# An antibody Fv against a TonB C-terminal domain

The target was a TonB C-terminal domain-containing protein from Pacificimonas flava.

Target sequence: MLMVAPAVLAWAGPVKAAWRERAVSHIVSHQVMPRSAELRGVSCRTNLTITVDGNGLVTRYDVAPRCSSDILARATDDLMLTLPQFPPPPQRKGGTAVLPISWPPTG

Starting Fv, with heavy and light chains each numbered sequentially: VH: QVQLVQSGSEVKKPGASVTVSCKASGYTFTEYFIHWVRQAPGQGLEWIGWILPLSGITNYGQKFEDRVSMTRETSISTAYMELRSLRSDDTAVYYCLTRSFRSEDYDVYWGQGTLVTVSS VL: DIQMTQSPSTLSASVGDRVTITCRASQTVNNFLAWYQQKPGKAPNILIYKASSLYNGVPARFSGGGSGTEFTLTISGLQPDDFATYYCQQDFNAPYTFGQGTKVEIK

Every structure and outcome here was predicted by computer; none was measured in an assay.

## The light-chain loops and the edge of heavy CDR-H3

The first design, light F92→L + N93→D, brought a large improvement in predicted affinity over the starting Fv and became the template. Light F92 had rested against target K93 and G94, whereas leucine touched only G94. Light D93 kept the asparagine's hydrogen bond to the target G54 backbone, added one to the G94 backbone and formed a salt bridge with target K93. Light Q27 and T28 also gained hydrogen bonds to that lysine, and heavy N59 to target D53, while heavy CDR-H2 lost some packing on target T82 and P84. Pairing an acid with the lysine plausibly helped, but neither edit was tested alone.

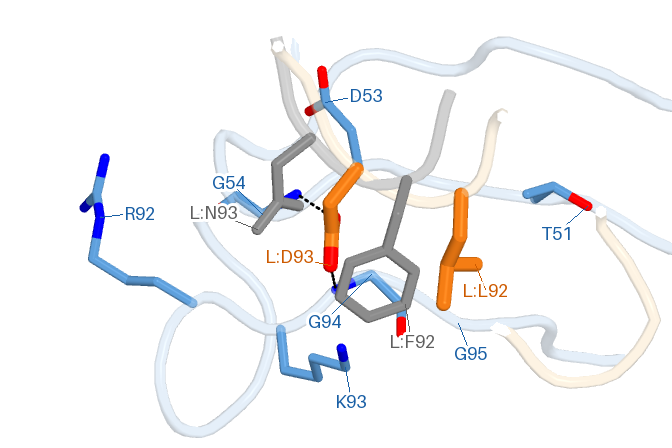
Light F92→L + N93→D near target G54, K93 and G94, with old side chains gray, new ones orange and target residues blue. Throughout, dashed lines are the polar contacts of just the one model drawn; some don't hold up in repeat predictions, and the text doesn't count them.

Heavy E104→S was predicted to make the binder hold the target about as tightly as before, so the template stood. The glutamate had sat near target D62, a like charge, and serine made no lasting contact. Any repulsion between the acids had apparently cost little.

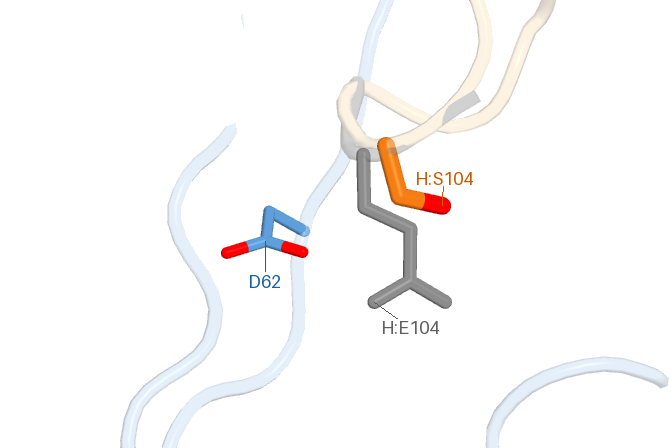
Heavy E104→S beside target D62.

Swapping in heavy T30→Y + light K50→Y left a weaker predicted binder, and the pair was dropped. Heavy T30 had only grazed target L81, and light K50 had no steady partner. Heavy Y30 packed against L81, while light Y50 lay against target R60 and hydrogen-bonded to it. These added contacts did not explain the decline.

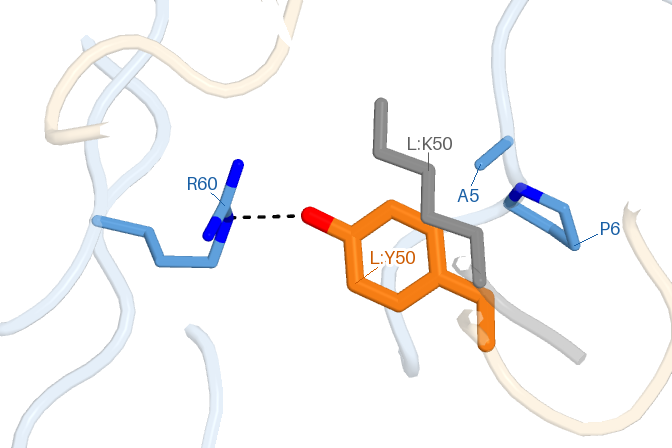
Light K50→Y with target A5, P6 and R60.

Introduced into the template, heavy F33→H + light L92→I produced a large predicted loss in binding and was discarded. Heavy position 33 still met target T59, and light position 92 still met target G94. However, target K93 lost its salt bridge with light D93 and its hydrogen bond with the light T28 backbone. Isoleucine's branch near the backbone may have disturbed the loop, or the more polar histidine may have suited its site less well.

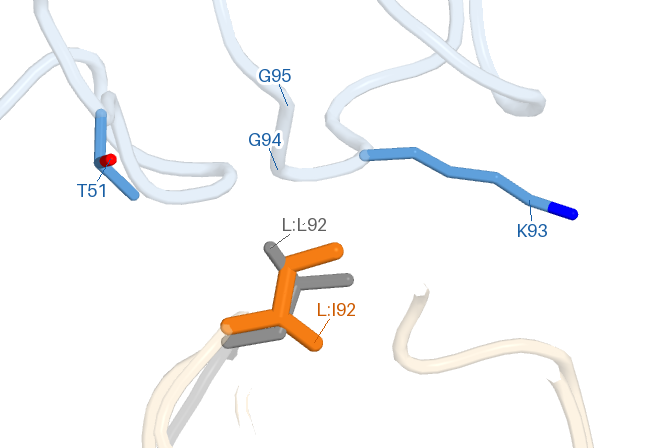
Light L92→I near target T51, K93, G94 and G95.

## Heavy CDR-H3 along the target strand, and light position 92

For heavy F101→M + E104→S, binding was expected to hold, and the template was unchanged. Heavy F101 had spread across target V58 through Y61 and reached M80 and L81 on the helix. Methionine kept only the packing on V58 and Y61, along with the backbone hydrogen bond to Y61. Heavy S104 just brushed target D62, and heavy S55 regained contact with target T82. The aromatic ring thus seemed dispensable.

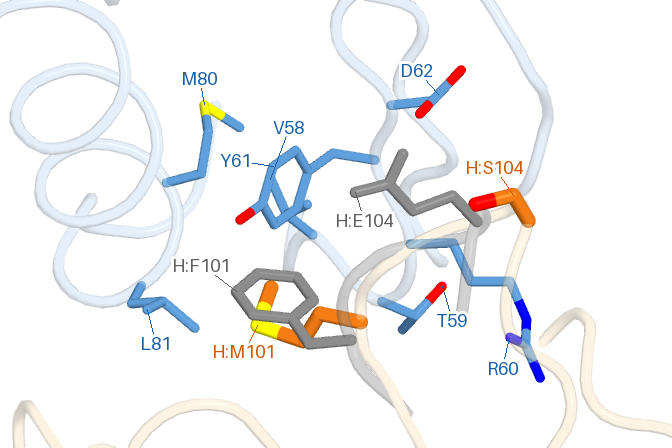
Heavy F101→M + E104→S with target V58 through D62, M80 and L81.

Predicted affinity improved after heavy F101→I, which joined the template. Isoleucine covered less of the target than phenylalanine, packing on R60 and Y61 and keeping the backbone hydrogen bond to Y61. Meanwhile heavy S55 settled against target T82 and hydrogen-bonded to the L81 backbone. A compact, β-branched residue may have favored the strand-like pairing with Y61 and let CDR-H2 sit better against the helix.

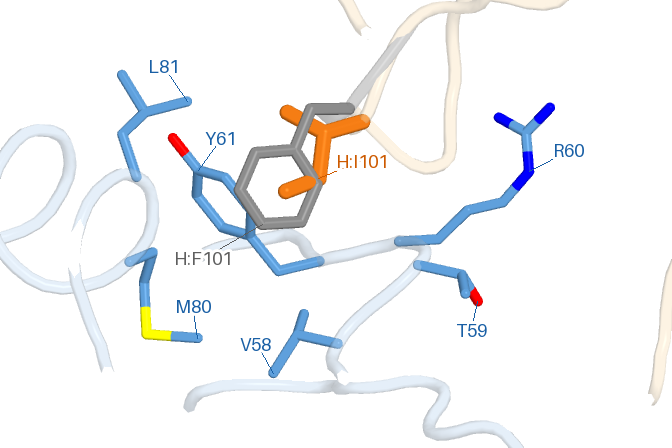
Heavy F101→I with target V58 through Y61, M80 and L81.

Light L92→M caused a steep decline in predicted affinity and was set aside. Leucine had packed against target G94, but methionine only skimmed G94 and D53. Light D91 gained a salt bridge with target R60, yet the backbones of heavy R102 and D105 lost their hydrogen bonds to that arginine, and heavy S55 lost its bond to target L81. This single edit suggested that the fit at light position 92 affected how the whole Fv sat.

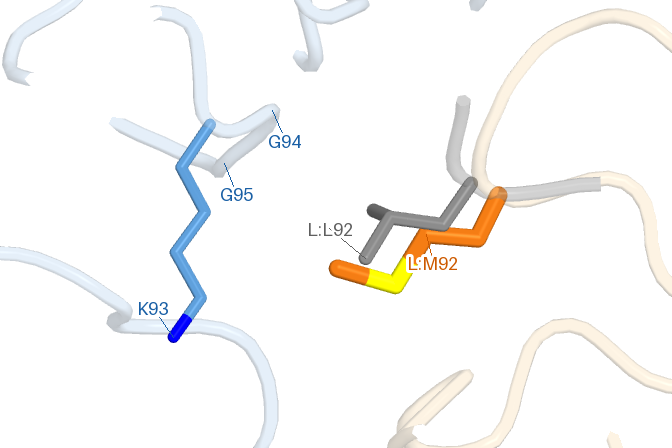
Light L92→M beside target K93, G94 and G95.

Heavy S103→E + E104→S was predicted to make the binder grip more tightly, and both edits entered the template. Heavy E103 kept the backbone-to-backbone hydrogen bond with target Y61 but gave up the serine's side-chain bond to that backbone. Heavy S104 had no steady contact, so the acid next to target D62 was gone. Shifting the negative charge may have suited nearby target R60, although no new salt bridge appeared. E104→S had been neutral in an earlier template, which pointed toward E103 without isolating it.

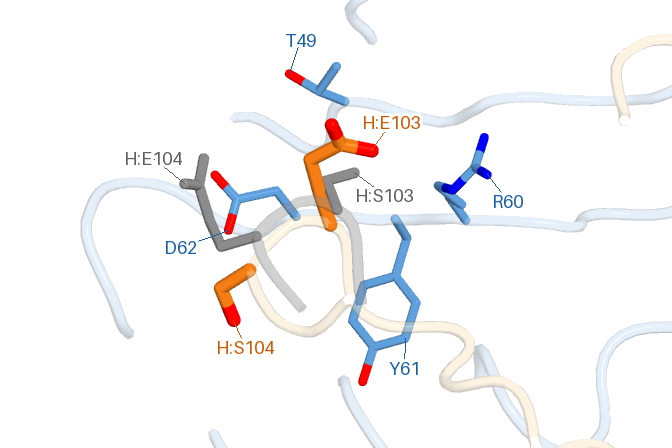
Heavy S103→E + E104→S with target R60, Y61 and D62.

Swapping in heavy E103→N gave a weaker predicted binder, so glutamate stayed. The backbone bond to target Y61 survived, and heavy R102 even gained a hydrogen bond to that tyrosine. The contacts did not account for the loss, but it was consistent with a preference for negative charge near target R60.

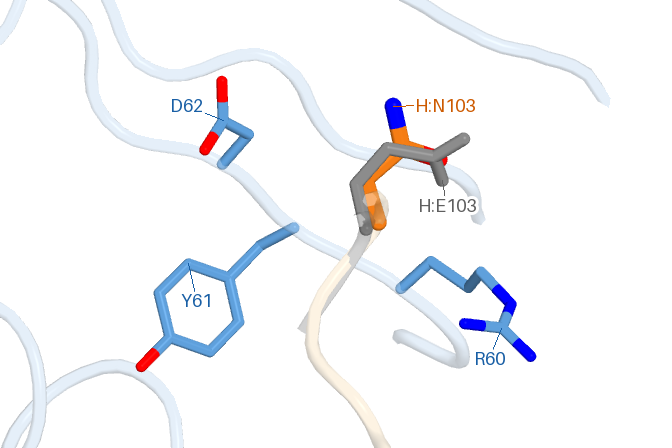
Heavy E103→N with target R60, Y61 and D62.

## The surrounding heavy and light contacts

Heavy N59→M + light L92→S produced a large predicted loss in binding and was not kept. In the template, heavy N59 hydrogen-bonded to target D53 and lay against L57, while light L92 rested on target G94. The variant could not be placed reliably on the target, so its contacts were unknown. Methionine lacks the amide for that hydrogen bond and serine lacks leucine's bulk, so either edit could have been responsible.

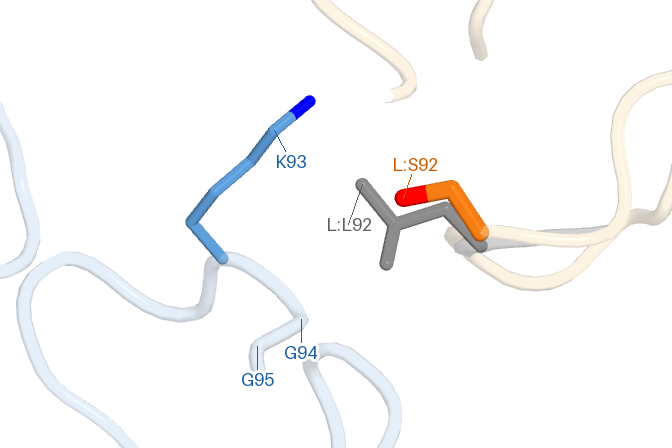
Light L92→S, laid onto the template's pose, near target K93, G94 and G95.

For heavy E103→K + light F32→Q, binding was expected to fall sharply, and the template stood. Heavy K103 kept the backbone bond to target Y61 but lay against R60, bringing positive charges together. Light Q32 scarcely reached target T51, on which phenylalanine had packed, and heavy S55 lost its bond to the target L81 backbone. Both charge reversal and lost packing were plausible causes.

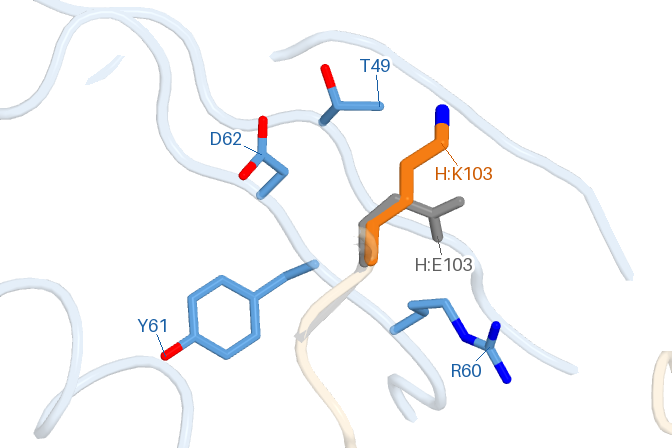
Heavy E103→K with target R60, Y61 and D62.

Predicted affinity was essentially unchanged after heavy E31→D + I101→M, and neither edit was adopted. Heavy D31 preserved the salt bridge with target R74 but lacked glutamate's contact with L81. Heavy M101 kept target V58 and Y61, including the backbone bond, and traded R60 for M80 and L81. Heavy L54 gained contact with target D78, while heavy Y106 stopped packing on R60. Gains and losses may have balanced.

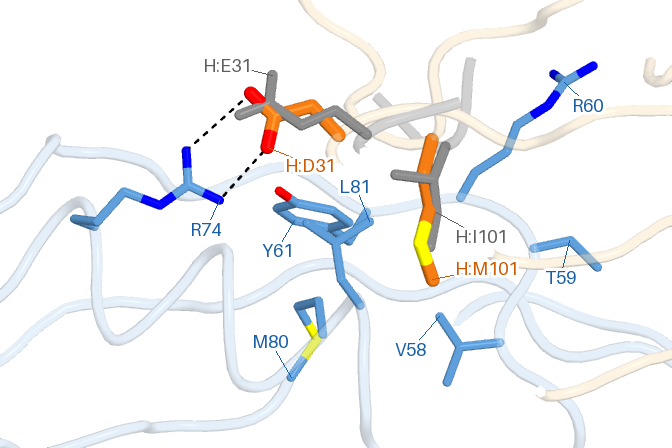
Heavy E31→D + I101→M with target V58, R60, Y61, R74, M80 and L81.

Heavy F33→W + Y106→R led to a large decline from the template in predicted affinity and was dropped. Tryptophan extended heavy position 33 from target T59 to V58 as well. Heavy Y106 had packed on and hydrogen-bonded to target R60, whereas arginine found no stable partner. Heavy I101 shifted from R60 toward target T59 and L81, and heavy S55 lost its hold on the helix, although heavy E103 gained a salt bridge with R60. The larger ring may have crowded the site, or the new arginine may have been repelled by R60.

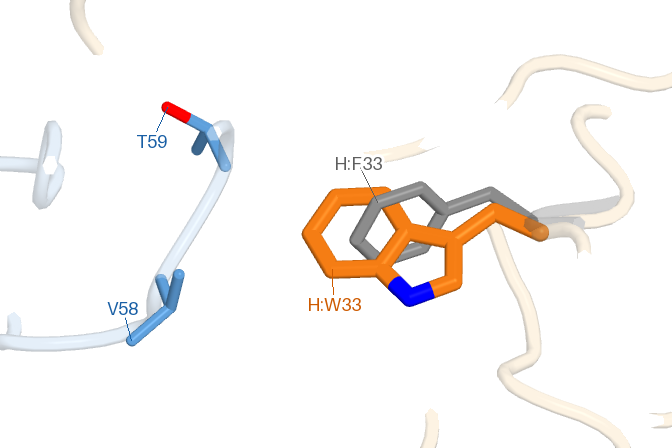
Heavy F33→W against target V58 and T59.

Light T28→W + D93→Y was predicted to make the binder hold far less tightly, and it was discarded. Light W28 reached target A7 and V8 but lacked threonine's backbone bond to target K93. Light Y93 packed on target G94 and kept the bond to its backbone, yet lost the G54 bond and the K93 salt bridge. Light Q27 also released target K93, and heavy S55 lost its helix contacts. The new packing apparently could not replace the polar network around the lysine.

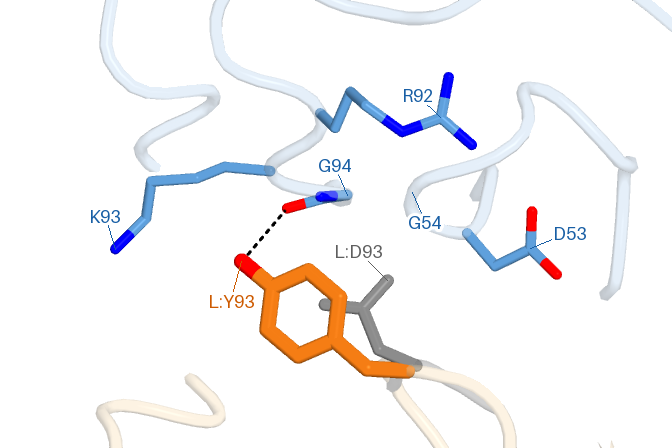
Light D93→Y near target D53, G54, K93 and G94.

Swapping in light Y96→F left an about equally good predicted binder, and the template kept its tyrosine. Removing the hydroxyl removed a hydrogen bond to target D53, and phenylalanine only grazed target T59. That bond seemed to contribute little, perhaps because heavy N59 also served D53.

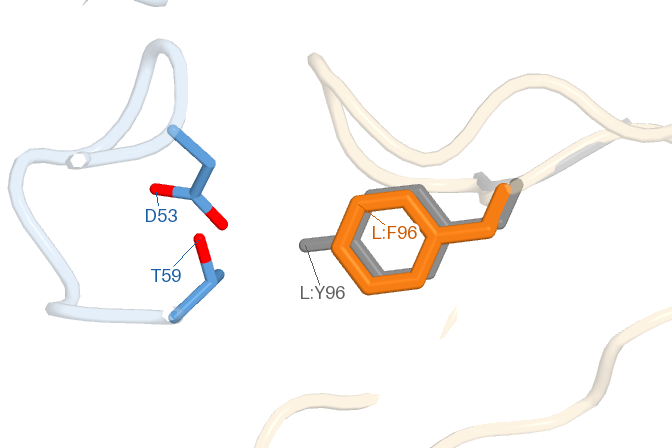
Light Y96→F with target D53 and T59.

## What the target wants

The best design carried light F92→L + N93→D and heavy F101→I + S103→E + E104→S. Its interface was modelled with confidence, and it was predicted to bind far better than the starting Fv.

Final sequence: VH: QVQLVQSGSEVKKPGASVTVSCKASGYTFTEYFIHWVRQAPGQGLEWIGWILPLSGITNYGQKFEDRVSMTRETSISTAYMELRSLRSDDTAVYYCLTRSIRESDYDVYWGQGTLVTVSS VL: DIQMTQSPSTLSASVGDRVTITCRASQTVNNFLAWYQQKPGKAPNILIYKASSLYNGVPARFSGGGSGTEFTLTISGLQPDDFATYYCQQDLDAPYTFGQGTKVEIK

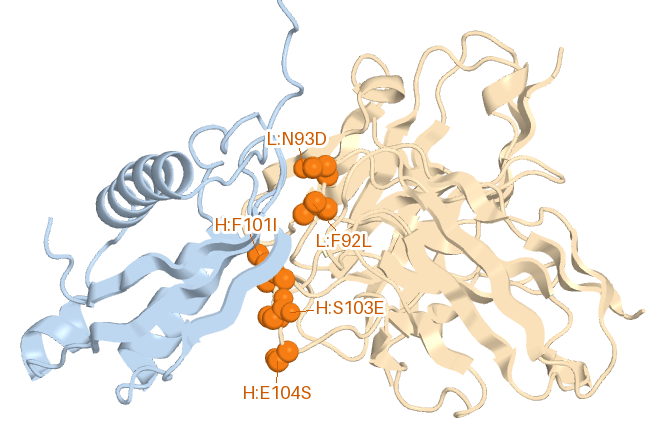
The final complex, with the target pale blue, the binder pale orange and side chains that differ from the start as orange spheres.

At the target's G54, K93 and G94, the predictions favored leucine at light 92 and aspartate at light 93, supported by hydrogen bonds from light Q27 and T28. Methionine at light 92 was costly on its own, and isoleucine and serine appeared only in much weaker predicted binders.

Along target V58 through Y61, they favored backbone pairing by heavy CDR-H3, with a compact hydrophobic residue at heavy 101 and an acid at heavy 103. Isoleucine outperformed phenylalanine at 101, and methionine was tolerated in paired edits. Heavy 104 needed no side-chain contact, and the light Y96 hydroxyl was dispensable.

On the helix, the best model placed heavy L52, L54 and S55 at target L81 and T82, with salt bridges from heavy E31 to target R74 and heavy R102 to target D77. Heavy F33, N59 and Y106 and light F32 appeared worth keeping, though each was changed only alongside another edit.

The predictions argued against adding positive charge near target R60, breaking the network around target K93, or adding large aromatic residues simply to gain contact.